# Recognition of a Hemerythrin-like Protein by a Helical Minibinder

The binder covers a largely helical surface on its target, a hemerythrin-like domain-containing protein from Sulfolobaceae. Leucines, a valine and a tryptophan give this surface a nonpolar patch, accompanied by charged glutamate, arginine and lysine side chains. A 63-residue minibinder meets it with two helices. All structures and binding outcomes described here come from computation, not measurement.

Target sequence: MLSLVLTLDHRRLEELVEEFRNSPDLSTYEEIRRAFINHIYWEEEFLFPKVNDSSLLTIIKSLEIEHGSMWLLLDQAKEYLDNGNTEEAKEKMNEFMRVLLEHDGAEEGSVYQQLDTLPDEDQANLILEEIKLANPPKEWKCKTIR

Starting binder sequence: LAGLSPEEQRKERRRRKLLPWLLKQQAKQIARFYAKNPGPSKKQKEKLGRELQATMEFHEFIT

Here is the predicted structure of the unmutated complex.
């Protein structure tokens, strides 16, 4: 259950980025940023800490580094948009998309499978409801860019 | 579609792209369930039903 809903959220984020690449505007950018930050907030604060397989710790650290890299690409795209540099903003989002697609595939093929091994349906449902209610604090940043 | 704002139209188009993907994944989930559990109990089928519903509700939540 958890892996499928997170994978669905990956498909949504990927579709949002494609929409920006086809029609770059600030409104679509802000949707991407909100979706991205919410998603990695769920992962870093609620989901990755529940992974108890020590063989995945190195992969999780790599994924968290990628969160930081993607966050910085979004910041750079915003700077271009604020300066009216639409073509440069699109190029940053092309870089973001390339990292995102590889990142999402790695999560789906590794850590997300571990999330499906939770033994208790009630625990999985509680986590799902918790993330649906979770909002990152205004000053929250992912671990690798703090 | 008629009377939707441009933002609402984008969200509806996004829903229309994501929903077929999700239904395909749920079909695979159902097939794996019956392959693993031939002759499943009522409780097992109800659990599968709750998982399918929760995933559909999450789709509504993010779109």
């Amino acid at each position: 259950m958890l892996s499928l809903v997170l994978t669905l959220d990956h498909r949504r984020l990927e579709e949002l980025v494609e929409e920006f690449r086809n029609s770059p505007d600030l409104s679509t950018y802000e949707e991407i940023r909100r979706a991205f930050i919410n998603h990695i907030y769920w992962e870093e604060e609620f989901l990755f800490p529940k992974v108890n397989d020590s063989s995945l710790l190195t992969i999780i650290k790599s994924l968290e580094i990628e969160h930081g890299s993607m966050w910085l690409l979004l910041d750079q795209a915003k700077e271009y948009l604020d300066n009216g540099n639409t073509e440069e903003a699109k190029e940053k989002m092309n870089e973001f998309m390339r990292v995102l697609l590889e990142h999402d595939g790695a999560e789906e093929g590794s850590v997300y499978q571990q999330l499906d091994t939770l033994p208790d349906e009630d625990q999985a449902n509680l986590i799902l409801e918790e993330i649906k209610l979770a909002n990152p604090p205004k000053e929250w940043k992912c671990k690798t860019i703090r | 579609l008629a009377g939707l704002s441009p933002e609402e139209q984008r969200k509806e188009r996004r829903r229309r792209k994501l929903l077929p993907w999700l239904l395909k994944q749920q079909a695979k989930q159902i097939a794996r369930f019956y392959a693993k559990n031939p002759g499943p109990s009522k409780k097992q089928k109800e659990k599968l039903g709750r998982e399918l519903q929760a995933t559909m509700e999450f789709h509504e939540f993010i779109t």

Binder helix 1 runs along the target from Glu31 and Glu19 to Leu8 and Leu4. Helix 2 reaches from target Glu121 to the patch around Val5 and Trp42. Each variant is made from, and compared with, the best design so far, called the working design. Edits always refer to binder positions.

## The target's amino terminus and acidic borders

With p.Lys47Arg + p.Thr55Glu, predicted binding is improved. Both positions lie in helix 2. Arg47 rests against target Glu121, as the lysine does, while Glu55 keeps threonine's contacts with target Leu4 and Val5 and also reaches Met1. Binder Glu51 now meets Met1 too, and binder Arg10 loses a hydrogen bond to target Ser27. Fuller coverage of the amino terminus may explain the gain, although neither edit is tested alone. Both enter the working design.

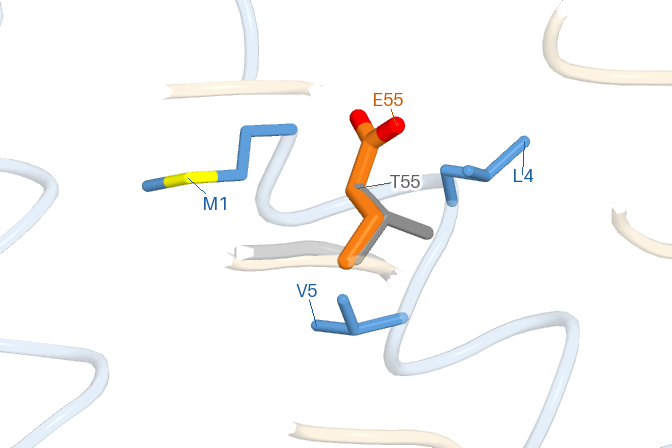
The p.Thr55Glu edit, with the old side chain in gray, the new one in orange, and target Met1, Leu4 and Val5 in blue. Here and below, any dashes link polar atoms that lie close in one sampled model; the text follows the consensus of the predictions, so the two can differ.

The variant p.Glu7Gln + p.Glu46Lys leaves predicted binding essentially unchanged. In helix 1, Glu7 lies near the like charge of target Glu31, which the neutral glutamine only grazes. Position 46, in helix 2, has no lasting target contact in either form. Binder Arg10 regains its bond to target Ser27, and binder Arg14 settles against target Glu19, but relieving the apparent repulsion brings no net benefit in this pairing. Neither edit is kept.

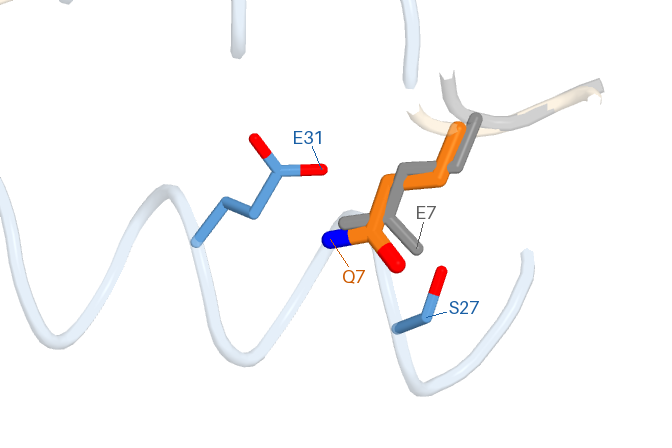
The p.Glu7Gln edit beside target Ser27 and Glu31.

For p.Lys17Thr + p.Arg50Tyr, predicted binding is much weaker. In the working design, Lys17 of helix 1 forms a salt bridge with target Glu15, and Arg50 of helix 2 forms one with target Glu121. The variant cannot be placed reliably on the target, so its contacts are unknown. Loss of positive charge opposite both glutamates is a plausible cause, with each edit's share unresolved.

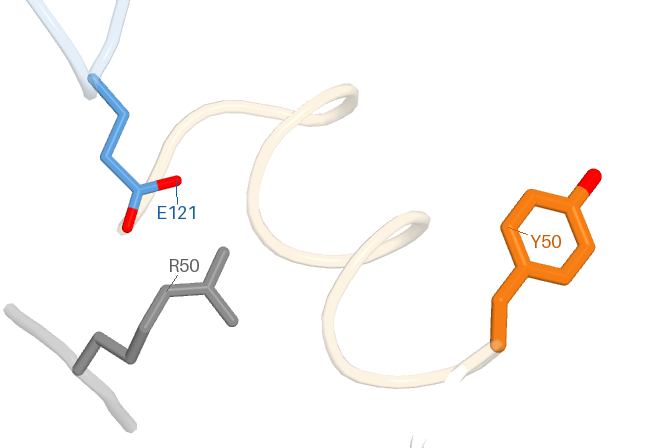
The p.Arg50Tyr edit near target Glu121, with the variant superimposed on the working design's pose.

## The nonpolar patch and its surroundings

The pair p.Glu51Gln + p.Phe61Ser comes out far behind in the prediction. Gln51 preserves the contact with target Met1. Near the end of helix 2, however, Phe61 lies against target Trp42 and Lys132, whereas serine finds no steady partner. Binder Arg10 also loses its salt bridge to target Glu31, and new contacts from binder Arg14 and Phe58 to target Glu19 and Asp9, respectively, do not compensate. The missing aromatic ring is the most visible explanation, though Gln51 may contribute.

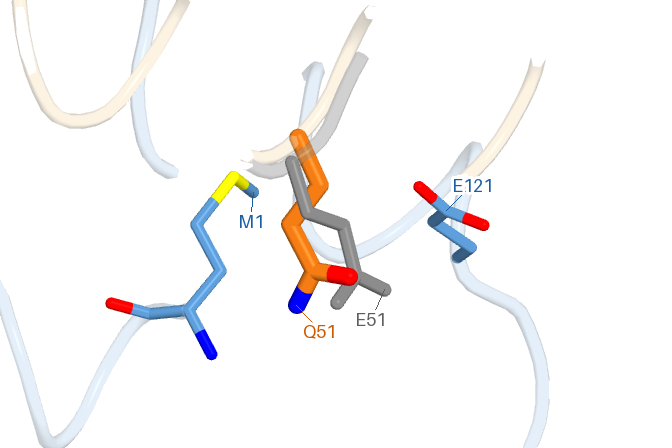
The p.Glu51Gln edit with target Met1 and Glu121.

Predicted binding is sharply reduced by p.Trp21Glu + p.Ile62Tyr. Trp21 of helix 1 ordinarily covers target Thr7, Leu8 and Arg11. Ile62 of helix 2 fits against target Leu8, Asp9 and Arg12, with a backbone hydrogen bond to Arg12. No dependable arrangement emerges for the variant. Both edits alter the cover over Leu8, where a carboxylate may be costly to bury and a tyrosine hard to accommodate.

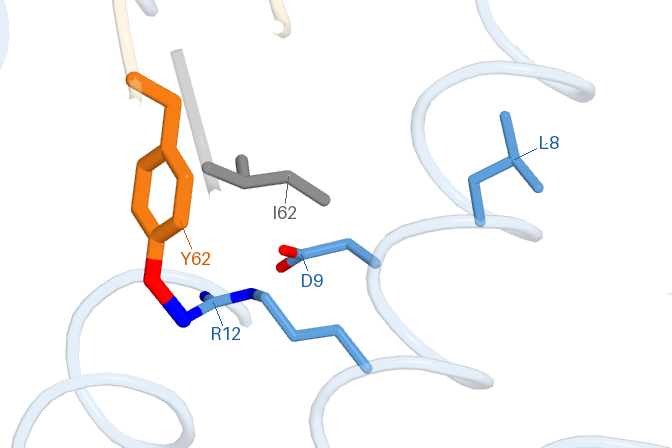
The p.Ile62Tyr edit with target Leu8, Asp9 and Arg12.

The single edit p.Pro20Ile is predicted to be advantageous. Neither residue makes a persistent target contact, but farther along helix 1, Arg10 and Arg14 gain close contact with target Glu19. Proline lacks the backbone amide hydrogen that a regular helix uses, so its replacement may steady the helix and help present neighbouring side chains. Ile20 joins the working design.

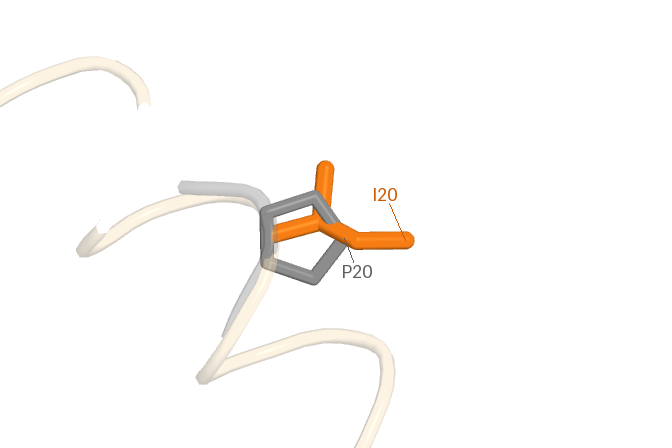
The p.Pro20Ile edit, with no target residue near enough to be drawn.

## Helix 2, from target Glu121 to Trp42

The edit p.Arg47Asn is predicted to be tolerated, with little change either way. In the current working design, Arg47 both touches target Glu121 and forms a salt bridge with it. Asparagine stays in contact and supplies a hydrogen bond, suggesting that a neutral donor can stand in for the positive charge. The working design retains arginine.

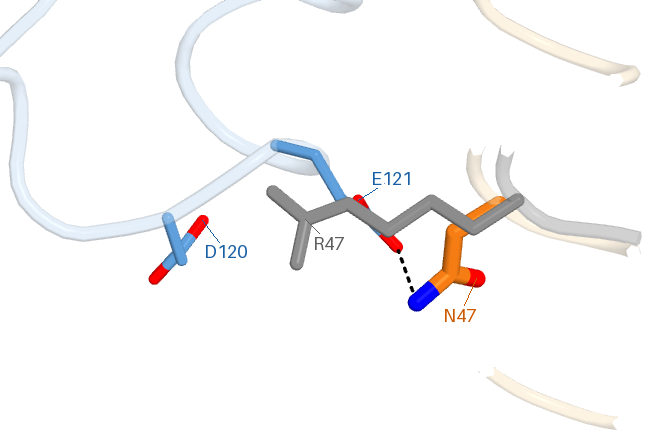
The p.Arg47Asn edit beside target Asp120 and Glu121.

With p.Gln25Val + p.Ile62Asp, predicted binding is far weaker. Gln25 of helix 1 normally meets target Leu4, and Ile62 meets target Leu8, Asp9 and Arg12; the variant's placement is uncertain. Aspartate would remove nonpolar surface from Leu8 and bring a negative charge toward Asp9. That is a reasonable explanation, but an effect of Val25 cannot be excluded.

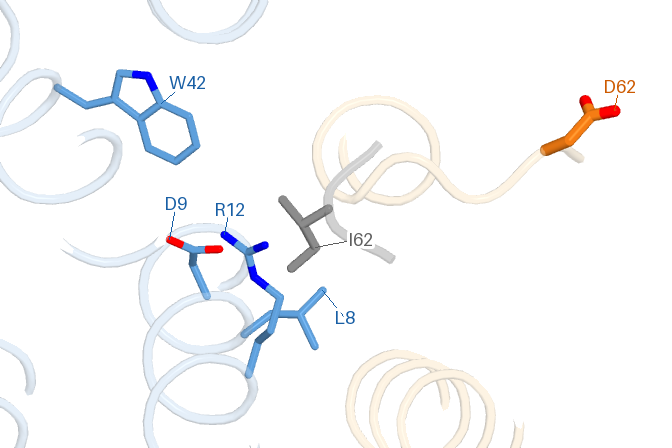
The p.Ile62Asp edit among target Leu8, Asp9, Arg12 and Trp42, with the variant overlaid on the working design's pose.

On its own, p.Glu51Val is predicted to be severely damaging. Glu51 lies against target Met1, and the valine variant yields no trustworthy complex. The Met1 contact hardly explains so large an effect. Valine's shorter reach, lack of charge or lower preference for helices could each play a part.

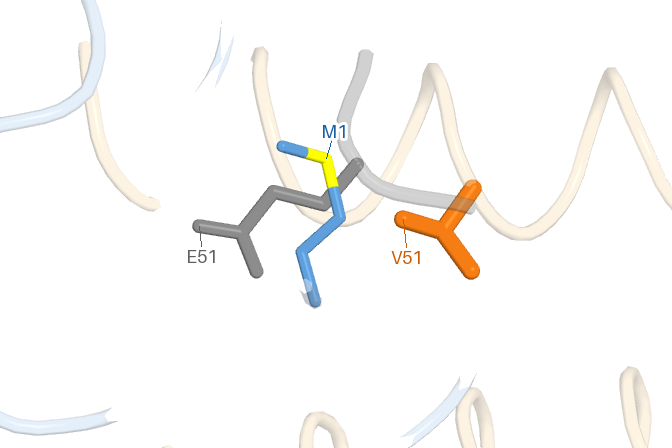
The p.Glu51Val edit near target Met1, shown in the working design's pose.

The variant p.Phe61Trp also falls far behind in the prediction. It enlarges the ring that sits against target Trp42 and Lys132, and the binder no longer takes a well-defined position. Together with the earlier serine-containing variant, this suggests a site suited to phenylalanine's size and shape, where aromatic character alone is insufficient.

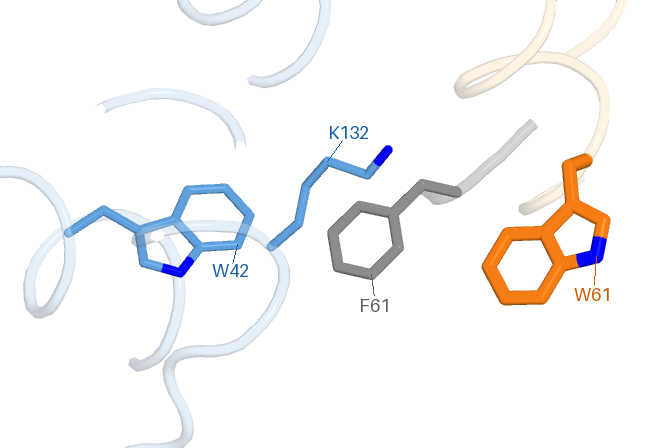
The p.Phe61Trp edit with target Trp42 and Lys132, superimposed on the working design's pose.

## Along the target from Glu19 to Leu4

Predicted binding is reduced by p.Arg14Ser. Arg14 extends from helix 1 across target Glu15, Leu16 and Glu19, forming salt bridges with Glu19 and Glu31. Serine offers only a hydrogen bond to Glu15. This acidic cluster appears to favor a long, positively charged side chain that can reach several partners at once.

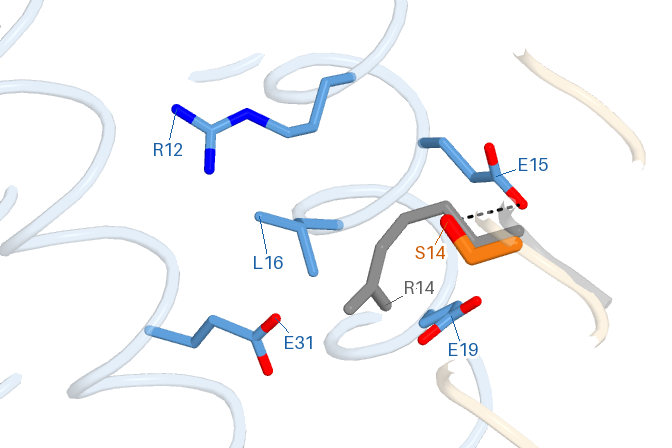
The p.Arg14Ser edit with target Arg12, Glu15, Leu16, Glu19 and Glu31.

After p.Gln25Ser, predicted binding is about the same. Serine maintains glutamine's contact with target Leu4, although binder Leu22 loses its own contact with that residue. Position 25 thus seems not to need glutamine's full length. The edit is not carried forward.

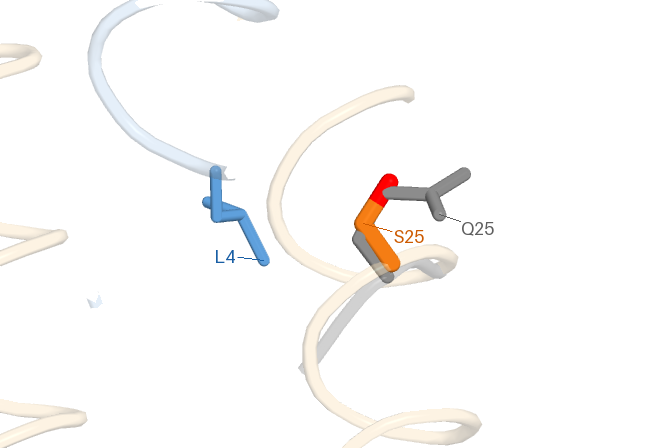
The p.Gln25Ser edit next to target Leu4.

The combination p.Lys11Ala + p.Glu55Tyr greatly weakens predicted binding. Lys11, in helix 1, has no regular target partner, while Glu55 sits against target Met1, Leu4 and Val5. The variant's contacts cannot be assigned with confidence. A bulky ring may crowd the target's amino terminus, though removing the lysine could also matter indirectly.

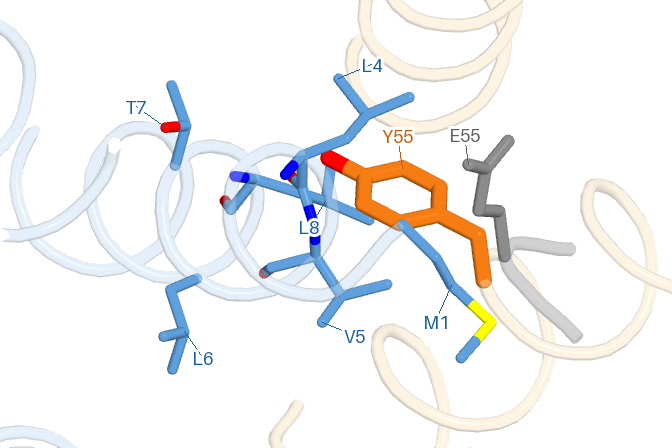
The p.Glu55Tyr edit with target Met1 and Leu4 through Leu8, overlaid on the working design's pose.

With p.Leu18Ala, predicted binding is greatly reduced. Leu18 of helix 1 nestles against target Leu8, Arg11 and Arg12, whereas alanine scarcely reaches Leu8. Binder Trp21 and Leu22 also lose contact with target Leu4. Arginine has a hydrocarbon stem as well as a charged tip, so leucine probably fills a largely nonpolar space here and helps seat the helix.

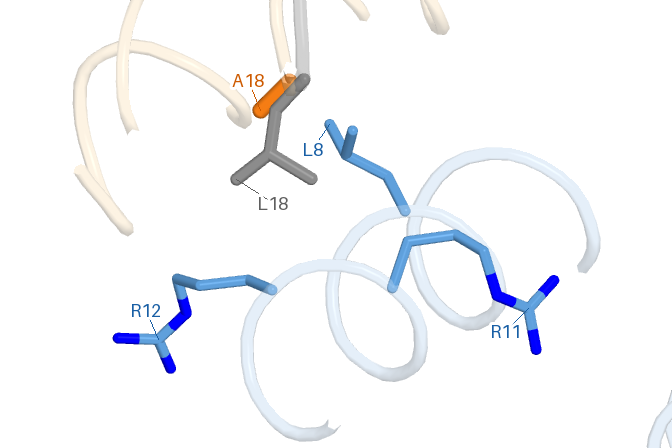
The p.Leu18Ala edit facing target Leu8, Arg11 and Arg12.

At the same position, p.Leu18Asp is predicted to be highly damaging. An acidic residue might seem a natural partner for target Arg11 and Arg12, yet no reliable bound structure results. As with alanine, the likely problem is loss of leucine's nonpolar bulk, here compounded by the cost of stripping water from a charge beside target Leu8.

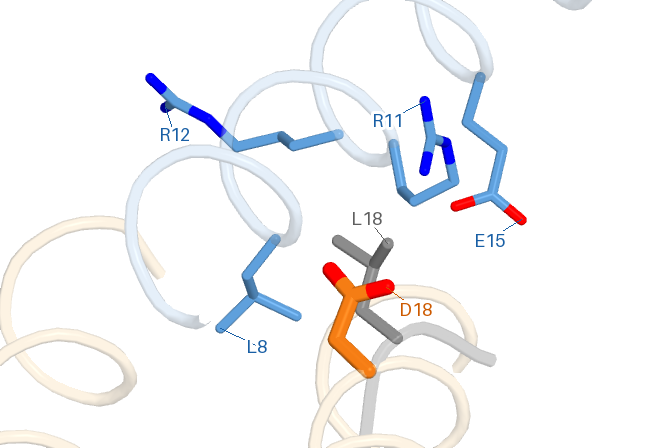
The p.Leu18Asp edit with target Leu8, Arg11, Arg12 and Glu15.

## Around target Glu121 and Leu8

Predicted binding is much weaker with p.Arg47Met. Arg47 contacts target Glu121 and pairs with its charge; with methionine, the binder's position is unresolved. Methionine is long and flexible but offers neither a positive charge nor a hydrogen-bond donor. Since lysine, arginine and asparagine are all accommodated, a polar partner for Glu121 seems more important than length.

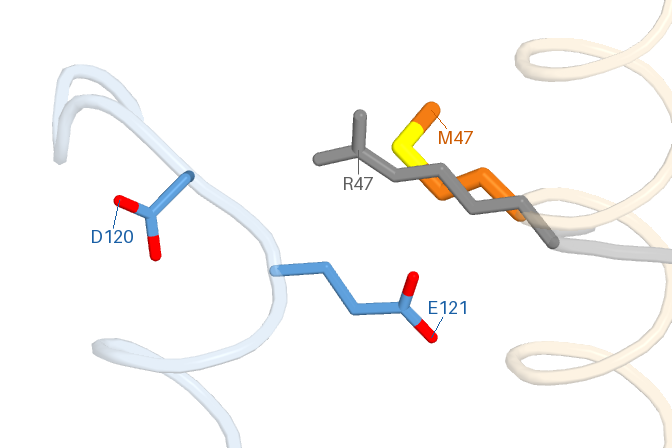
The p.Arg47Met edit near target Asp120 and Glu121, shown in the working design's pose.

The variant p.Lys45Leu + p.His59Trp comes out ahead in the prediction. Both edits are in helix 2, where position 45 has no sustained target contact before or after. Trp59 meets target Leu8, as histidine does, while binder Trp21 and Leu22 lose contact with target Leu4. No new partner explains the gain. The larger ring may cover Leu8 better, or leucine may favor the helix, and the two effects cannot be separated. Both edits pass into the working design.

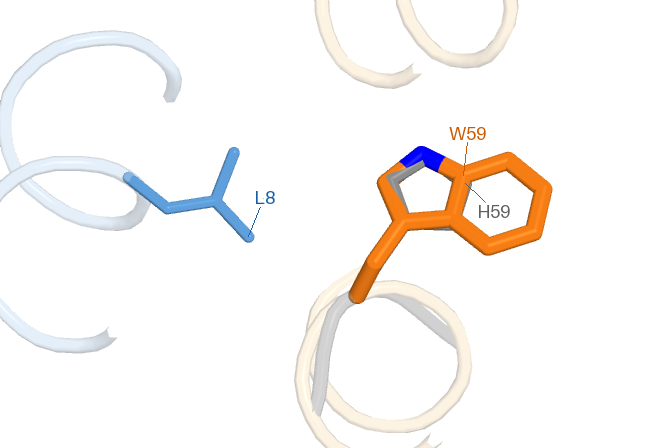
The p.His59Trp edit against target Leu8.

For p.Lys36Asn + p.Arg50Lys, predicted binding is strongly reduced. Lys36, in helix 1, makes no consistent target contact, whereas Arg50 forms a salt bridge to target Glu121. The variant has no reliably modelled position despite keeping a positive charge at 50. Arginine's reach and hydrogen-bonding geometry may matter, but so may asparagine's weak helix preference at 36.

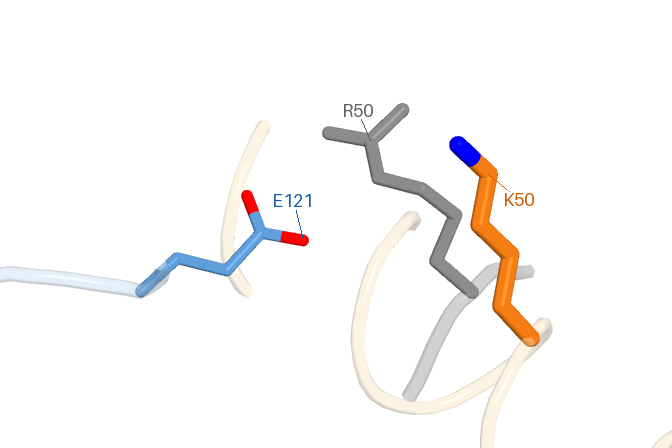
The p.Arg50Lys edit beside target Glu121, superimposed on the working design's pose.

The pair p.Trp21Val + p.Trp59Thr lands far behind in the prediction. Both smaller residues still touch target Leu8, but Val21 lacks tryptophan's contacts with target Thr7 and Arg11, and binder Ile62 loses contact with Leu8. Merely touching this leucine appears insufficient. Broad coverage by large side chains probably matters, although the loss cannot be divided between the edits.

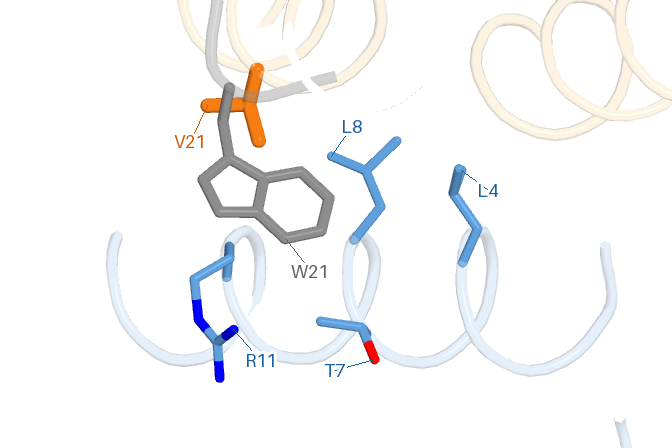
The p.Trp21Val edit with target Leu4, Thr7, Leu8 and Arg11.

## The interface as a whole

The best design overall carries p.Pro20Ile + p.Lys45Leu + p.Lys47Arg + p.Thr55Glu + p.His59Trp. Its predicted binding is much stronger than that of the starting binder, and its interface is modelled with confidence.

Final binder sequence: LAGLSPEEQRKERRRRKLLIWLLKQQAKQIARFYAKNPGPSKKQLERLGRELQAEMEFWEFIT

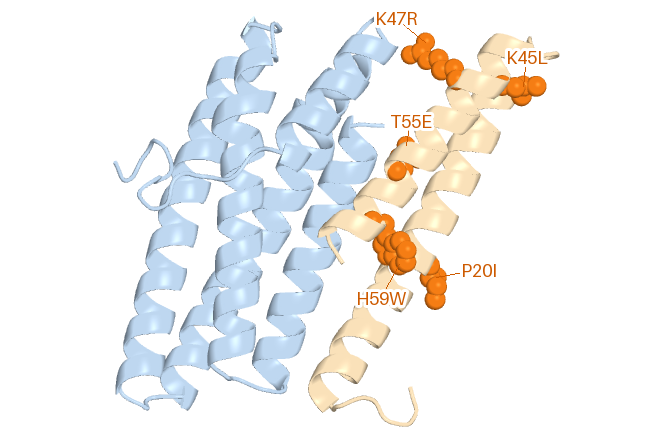
The final complex, with the target in pale blue, the binder in pale orange, and side chains that differ from the start as orange spheres.

The predictions favor generous nonpolar coverage of target Leu8, supplied by binder Leu18, Trp21, Trp59 and Ile62. Binder Phe58 and Phe61 extend that coverage to target Trp42 and Lys132. Single edits directly support leucine at 18 and phenylalanine at 61. Evidence for positions 21, 59 and 62 comes from paired edits, and that for Phe58 from contacts alone.

At the acidic borders, the predictions favor arginine at binder position 14, facing target Glu19 and Glu31, and a cation or hydrogen-bond donor at 47, facing target Glu121. Binder Lys17 and Arg50 also appear worth preserving, on less direct evidence. Glutamates at 51 and 55 suit the target's amino terminus, and isoleucine is preferred to proline at 20. Positions 7, 25 and 46 show some latitude.

The changes to avoid, according to these predictions, are shrinking the nonpolar anchors or making them acidic, enlarging Phe61 to tryptophan, shortening Arg14 to serine, and placing methionine at 47 or valine at 51.